The binder covered a surface of the broad specificity phosphatase PhoE from Micromonosporaceae that was made mostly of loops, with a few helical residues alongside.

Target sequence: MIFVRHAMPVLDPAVPPARWHLGDEGRAAARLLRLPRDAYLVASDEPKAVETLRHAVPGAPVHQDPGFAEVHRPAAWQPDHRTLARAYVAGTHVPDGWEPPAAVTARFDAAVDRHRARAGTRLLVVATHGMALTCWLTAHALITADPARFWAGLRFPDLIEIDPADRKAPH

Starting minibinder, 79 residues: MSENEPISKEELDRLMEQMKKKFKIFANNQGLEVSSLSRQSKLIILKSLMKPYGQRLKAGGITDEDLEKAYDEFLKSLE

In silico complex, binder last:
């Protein structure tokens, strides 16, 4: 299966991040993604994630599932957010009001199981977000890097390929 | 500064310094390095942060040319 971190949205401070859309740059970057035309496509229900797949595979159906949403957090701006995000994915701190990592992993697991079953023999492609993906990959031992370093190195967009046969990738 | 008080050219310089702080906090809150943002993204963010001041800038005699210069200098200061 393939996980896609969404492309760079239009970053508008006057709009809640969950409602951000792709701009010209994000759409152009999404079009450069090399995804099979016959893949099963699912995204989080946030527009930037849905649109990343729509531009990556024009004309293909894109399913939506809130189980792939980013870590739920308070809306207020936090000047130290990058430090909090690193501590969160590293498992060293859960800031007040942030969704617990176990809850993120549980909803992400359930969504993966639902859509893997629906995909059948097709390649499952999931568009999602940096912290939620890092938590899920870490919980399943599917990355070998330090989780905070992995999260900080993710690009907009990014592709993370997981071999279903190697469900627990050997070292 | 009252909500109706015109903003002069001197005050515009101070306002742009305040916008630089807000801009950096916003980018950090999204988990982004300022250097990773395109010129278009930086400009969209700045214009959105400046929107509440639009009428006061106009009342202070700030022209579109003055704003364009201030925005260009702002964007250069982030490079």
């Amino acid at each position: 299966m393939i996980f896609v971190r969404h492309a760079m949205p239009v970053l508008d401070p006057a709009v809640p991040p969950a409602r951000w859309h792709l701009g010209d740059e994000g759409r152009a970057a999404a079009r450069l993604l090399r995804l099979p035309r016959d893949a099963y496509l699912v995204a989080s229900d946030e527009p930037k994630a849905v649109e990343t797949l729509r531009h990556a595979v024009p004309g293909a159906p894109v399913h939506q599932d809130p189980g792939f949403a980013e870590v739920h957090r308070p809306a207020a701006w936090q000047p130290d957010h990058r430090t909090l995000a690193r501590a969160y994915v590293a498992g060293t701190h859960v800031p007040d009001g942030w969704e617990p990592p176990a809850a993120v992993t549980a909803r992400f697991d359930a969504a993966v199981d639902r859509h893997r079953a629906r995909a059948g023999t097709r390649l499952l492609v999931v568009a999602t977000h940096g912290m939620a993906l890092t938590c899920w990959l870490t919980a399943h031992a599917l990355i070998t890097a330090d989780p905070a370093r992995f999260w900080a190195g993710l690009r907009f967009p990014d592709l993370i390929e997981i071999d279903p046969a190697d469900r627990k990738a050997p070292h | 500064m009252s909500e109706n008080e015109p903003i002069s050219k001197e005050e515009l310089d101070r306002l742009m310094e305040q916008m630089k702080k807000k801009f950096k906090i916003f980018a950090n809150n999204q988990g982004l390095e300022v250097s990773s943002l395109s010129r278009q993204s930086k400009l969209i963010i700045l214009k959105s942060l400046m929107k509440p001041y639009g009428q006061r800038l106009k009342a202070g005699g700030i022209t579109d040319e003055d704003l364009e210069k201030a925005y260009d200098e702002f964007l250069k200061s982030l490079e």

On the target, the site comprised the loop from Met8 to Ala14, neighbouring residues such as Trp20 and Glu25, the stretch from Trp77 to Arg82, and Phe156. The binder met it with two helices and the loop joining them. All structures and outcomes here were computed, and none was measured. Each mutant was compared with its parent, the best design up to that point.

## L49F

The L49F mutant's predicted affinity sank below that of the parent. Leu49, in the binder's second helix, had rested against target Pro13 and Trp77, whereas phenylalanine met only Pro13. Binder Ser48 also lost its hydrogen bond to target Asp12, and binder Asn28 its packing against target Arg82, suggesting that the bulky ring shifted the fit. Leucine was retained.

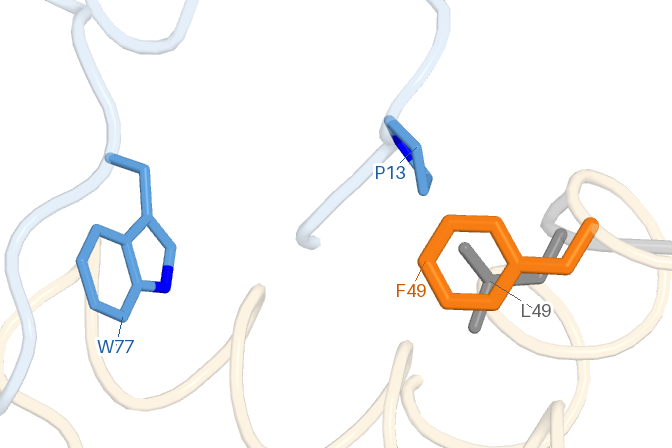
L49F beside target Pro13 and Trp77, with the old side chain in gray, the new one in orange and target residues in blue. Dashes in these pictures mark polar contacts in a single prediction; some don't hold up in repeat predictions, and the text doesn't count them.

## S41N

With S41N in the binder, the computed verdict was improved binding. Ser41, in the second helix, had only grazed target Glu25. Asparagine hydrogen-bonded to the backbone of target Pro9 and Leu11 and lay against Leu11, while binder Ile44 gained contact with target Asp12. An amide can both donate and accept hydrogen bonds, which probably suited the exposed loop backbone. This mutant became the parent.

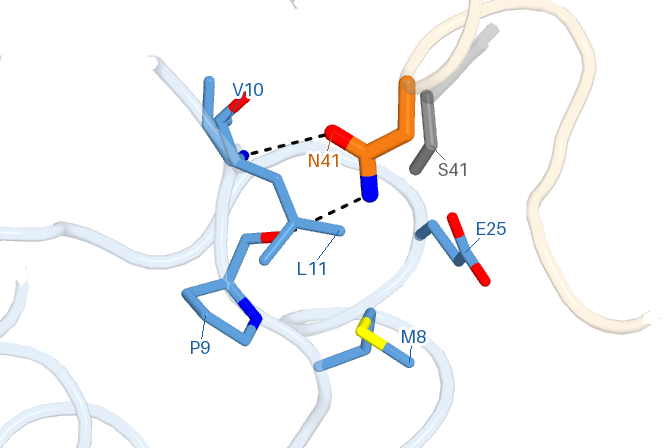
S41N with target Pro9, Leu11 and Glu25.

## N28K

The predicted effect of N28K on binding was strongly unfavorable. Asn28, in the binder's first helix, had hydrogen-bonded to the backbone of target His81 and Arg82 and leaned against Arg82. Lysine made only a backbone-to-backbone hydrogen bond with Arg82. Placing a long, positive side chain near that arginine may have added to the cost of losing the amide. The substitution was dropped.

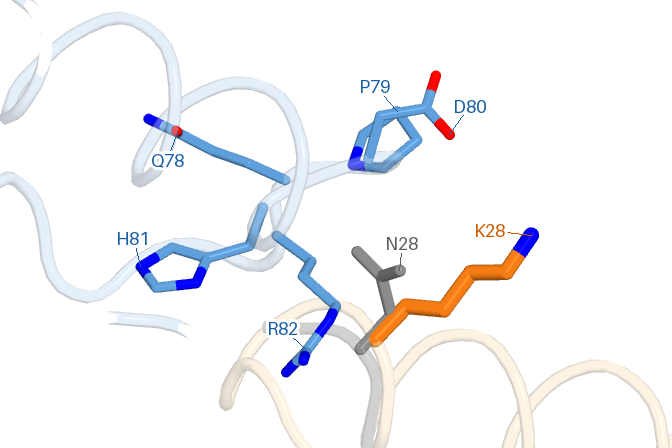
N28K with the target segment from Gln78 to Arg82.

## L46I

Once L46I was introduced, the design became a tighter binder in the prediction. Neither leucine nor isoleucine at this second-helix position made lasting contact with the target, so the contacts did not explain the gain. An adjustment within the binder itself was one possibility. L46I was carried forward with S41N.

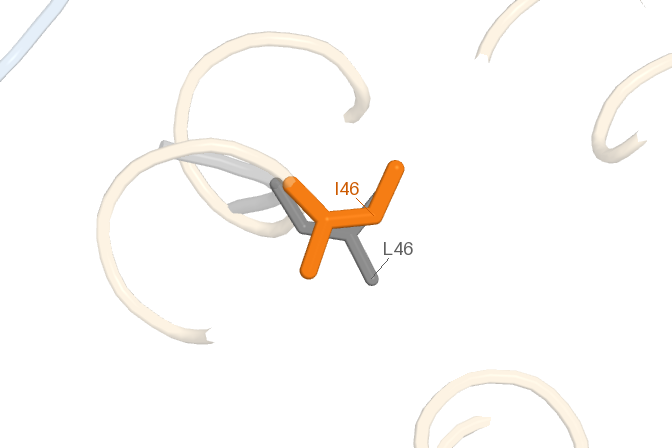
L46I, with no target residue near enough to be drawn.

## I25M

With I25M present, the binder's modelled hold on the target stayed about the same. Ile25, in the first helix, had touched target Trp77 and Pro79, and methionine kept only Trp77. Either nonpolar side chain apparently served against the indole, with the proline contact counting for little. The parent kept isoleucine.

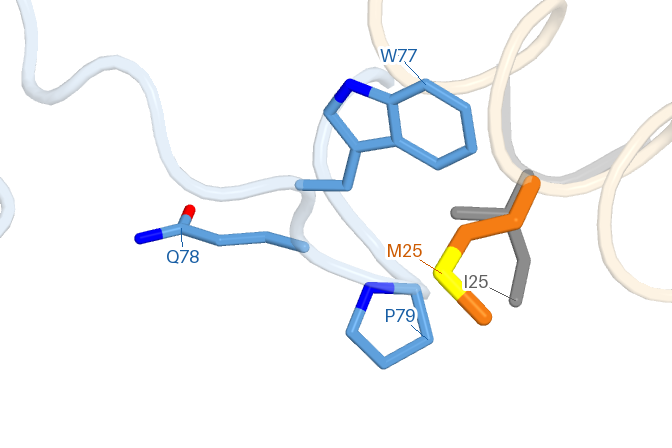
I25M with target Trp77, Gln78 and Pro79.

## L37S

For L37S, predicted binding deteriorated sharply relative to the parent. Leu37, in the binder's loop, had merely brushed target Leu11, and serine made similarly faint contact with Met8 and Leu11. Farther away, binder Asn28 lost its hydrogen bonds to the backbone of target His81 and Arg82, along with its packing against Arg82. Leucine may therefore have supported the loop's shape, and it was kept.

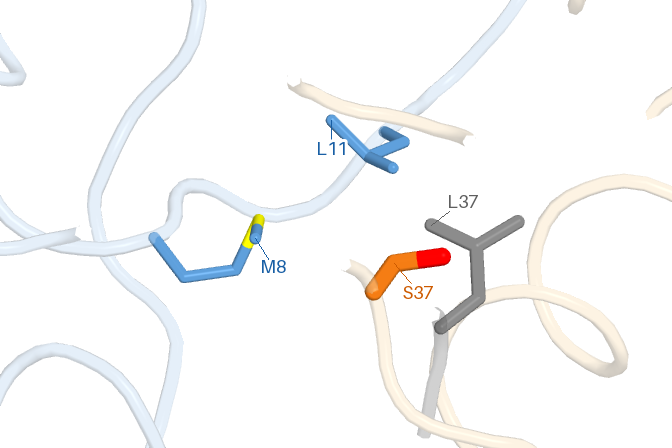
L37S with target Met8 and Leu11.

## L32Q

The L32Q mutant's expected affinity fell far below the parent's. Leu32, in the binder's loop, had nestled against target Leu11 and Phe156, but glutamine only skimmed Met8, Arg82 and Phe156. A polar amide was presumably a poor replacement for a branched hydrocarbon on this nonpolar patch. The parent was unchanged.

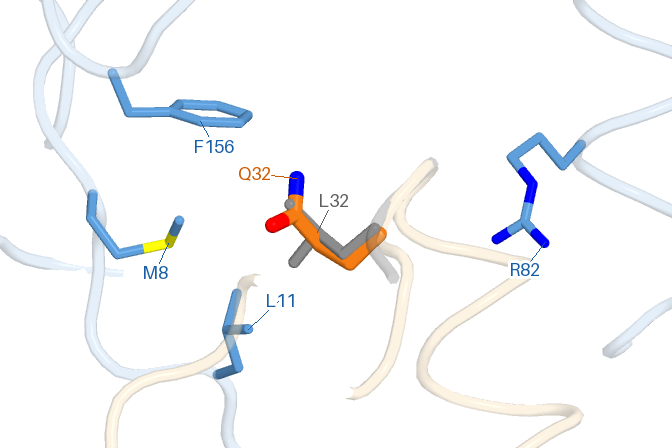
L32Q with target Met8, Leu11, Arg82 and Phe156.

## N29S

The computed verdict on N29S was that binding improved. Asn29, in the binder's first helix, had contacted target Trp77 and His81, hydrogen-bonded to the Gln78 backbone, and bonded through its own backbone to His81. Serine simply sat against Trp77 and Gln78. Binder Asn28 meanwhile exchanged its interactions with target His81 and Arg82 for contact with Pro79.

The gain came despite the loss of hydrogen bonds, perhaps because the smaller side chain let the helix settle more comfortably against the target loop. N29S joined S41N and L46I in the parent.

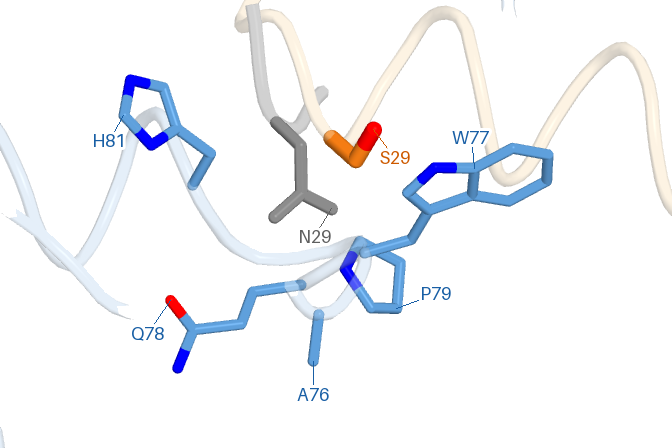
N29S with target Trp77, Gln78, Pro79 and His81.

## G31A

G31A was predicted to be neutral for binding. Gly31, in the binder's loop, had hydrogen-bonded through its backbone to target Arg82. Alanine preserved that bond and added packing against Arg82 and Trp151, but binder Leu32 lost the contact with target Met8 that it made in the parent. The gains and the loss may have cancelled, and glycine stayed.

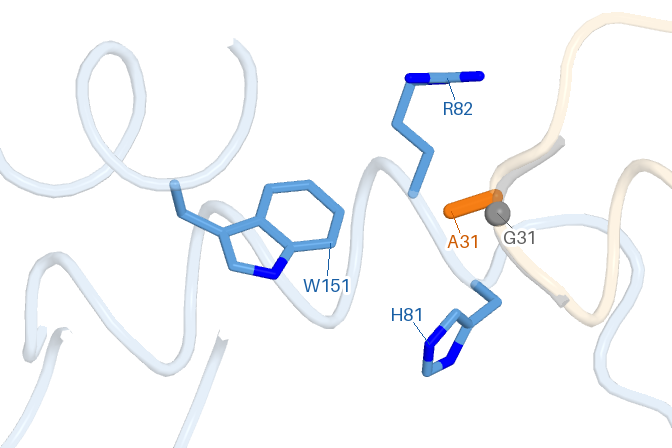
G31A with target His81, Arg82 and Trp151.

## F26Y

Introducing F26Y gave what was predicted to be a much weaker binder. Phe26, in the first helix, had lain among target Leu11, Pro13, Trp20 and Trp77. Tyrosine hydrogen-bonded to the Leu11 backbone but stayed packed only against Pro13 and Trp77. Binder Lys22 gained contact with target Trp77, while binder Leu32 lost target Met8. Accommodating the hydroxyl probably displaced the ring at a cost the new bond could not repay. The substitution was discarded.

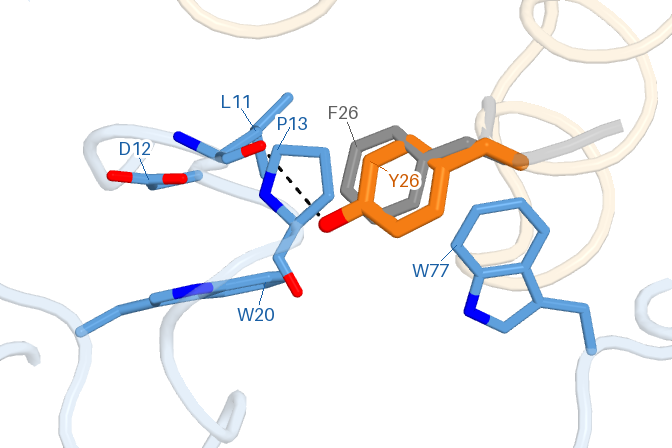
F26Y with target Leu11, Pro13, Trp20 and Trp77.

## S38Y

With S38Y present, the binder's computed hold loosened greatly. Ser38, in its loop, had hydrogen-bonded to target Glu25. The mutant could not be placed reliably on the target, so its contacts were unknown. A large ring may simply not have fitted where a short hydroxyl side chain had reached the carboxylate. Serine remained.

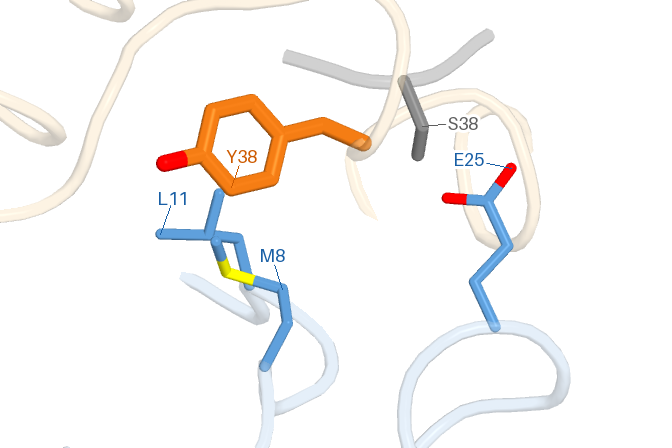
S38Y with target Met8, Leu11 and Glu25.

## I45M

With I45M, modelled binding deteriorated relative to the parent. Ile45, in the binder's second helix, had bridged target Leu11 and Pro13. Methionine reached only Leu11, and binder Ile44 lost contact with target Asp12. The compact, branched isoleucine seemed to fit this loop better than a flexible chain did, and it was retained.

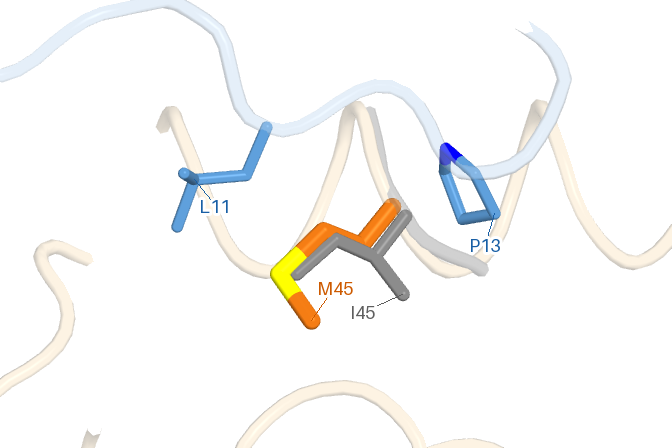
I45M with target Leu11 and Pro13.

## F26M

The F26M mutant's predicted affinity dropped far below the parent's. No dependable arrangement of the complex emerged, leaving the new contacts uncertain. Methionine, although nonpolar, lacked the broad, rigid face that binder Phe26 had presented to target Leu11, Pro13, Trp20 and Trp77, which plausibly accounted for the loss. The parent stood.

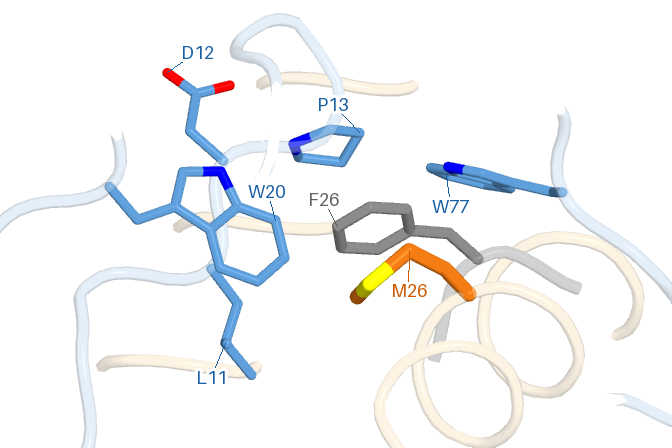
F26M with target Leu11, Pro13, Trp20 and Trp77.

## S29T

For S29T, the computed verdict was worsened binding. Binder Ser29 had rested against target Trp77 and Gln78. Threonine kept the Trp77 contact and restored the hydrogen bonds to the Gln78 backbone and His81 seen with asparagine. Binder Glu33 gained a salt bridge to target Arg82 and binder Leu49 touched target Trp77, but binder Asn28 left target Pro79. As with asparagine, a larger side chain seemed to cost more than the polar contacts returned. Serine was kept.

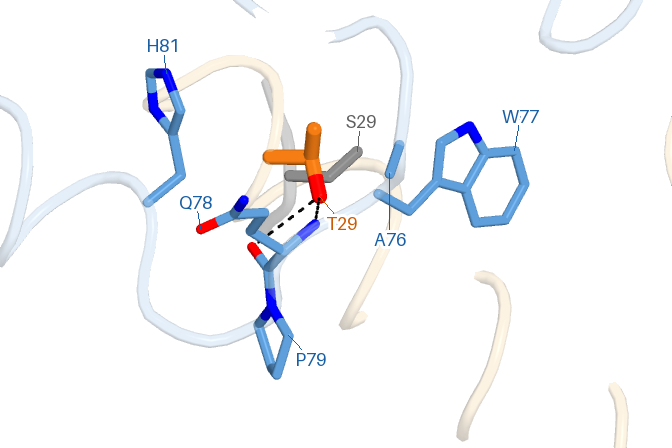
S29T with target Trp77, Gln78, Pro79 and His81.

## F26D

The modelled effect of F26D on binding was strongly unfavorable. The binder's position on the target could not be established with confidence. Aspartate removed the ring that had contacted target Leu11, Pro13, Trp20 and Trp77, and offered a charge that was probably costly to bury among them. The substitution was not adopted.

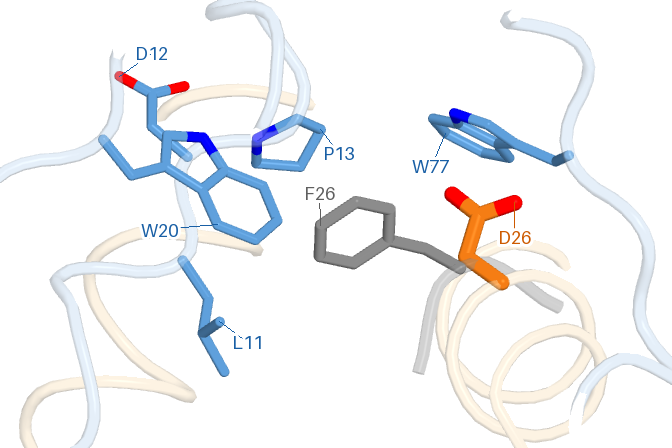
F26D laid onto the parent's pose, with target Leu11, Pro13, Trp20 and Trp77.

## F26L

Once F26L was introduced, the design was expected to bind much more weakly. Like phenylalanine, leucine touched target Leu11, Pro13, Trp20 and Trp77, but its neighbours rearranged. Binder Ser29 traded target Trp77 and Gln78 for packing and a backbone hydrogen bond with His81, binder Asn28 lost target Pro79, and binder Gln30 reached target Leu11. The smaller side chain apparently met the same partners without filling the space between them as well. Phenylalanine stayed.

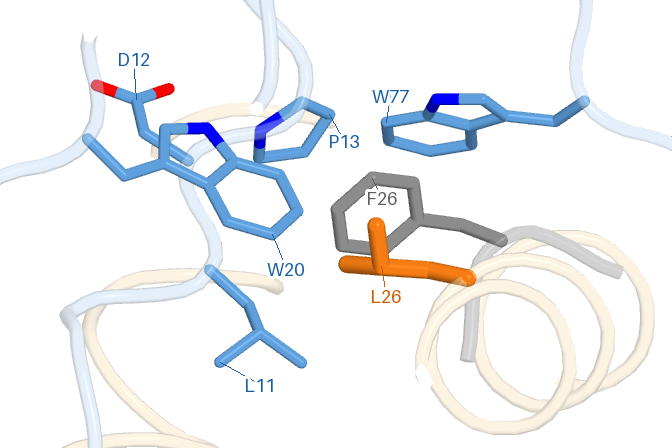
F26L with target Leu11, Pro13, Trp20 and Trp77.

## The resulting design

The best design combined N29S, S41N and L46I. It was predicted to bind far better than the starting design, and its interface was modelled with confidence.

Final sequence: MSENEPISKEELDRLMEQMKKKFKIFANSQGLEVSSLSRQNKLIIIKSLMKPYGQRLKAGGITDEDLEKAYDEFLKSLE

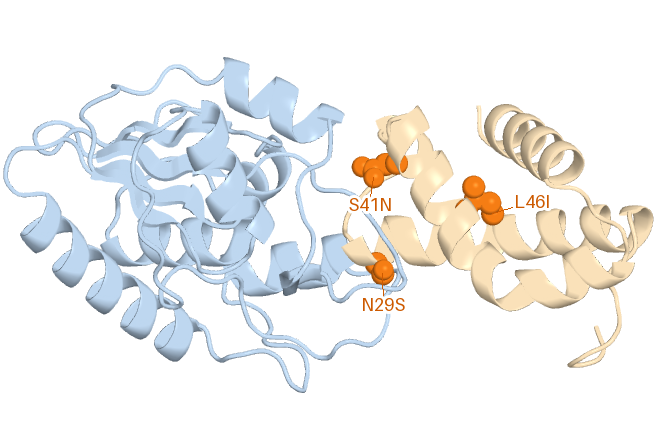
The whole final complex, with the target in pale blue, the binder in pale orange and the side chains that differ from the start as orange spheres.

The predictions favored a closely fitted nonpolar core, with binder Phe26 lying among target Leu11, Pro13, Trp20 and Trp77. Around it, they favored branched aliphatic side chains on the binder: Leu32 against target Met8, Leu11 and Phe156, Ile45 against target Leu11 and Pro13, and Leu49 against target Pro13. The preferred polar residues were compact, with asparagine at binder position 41 to bond to the target's loop backbone, serine at 38 for target Glu25, and serine at 29 beside target Trp77 and Gln78. Binder Leu37 and Ile46 were favored despite little or no direct contact, while positions 25 and 31 tolerated methionine and alanine, respectively.

In the binder, the predictions disfavored every tested replacement of Phe26, lysine at 28, the polar substitutions at 32 and 37, the aromatic ones at 38 and 49, methionine at 45, and the larger asparagine or threonine at 29. Extra hydrogen bonds appeared worthwhile only where they left the surrounding fit intact.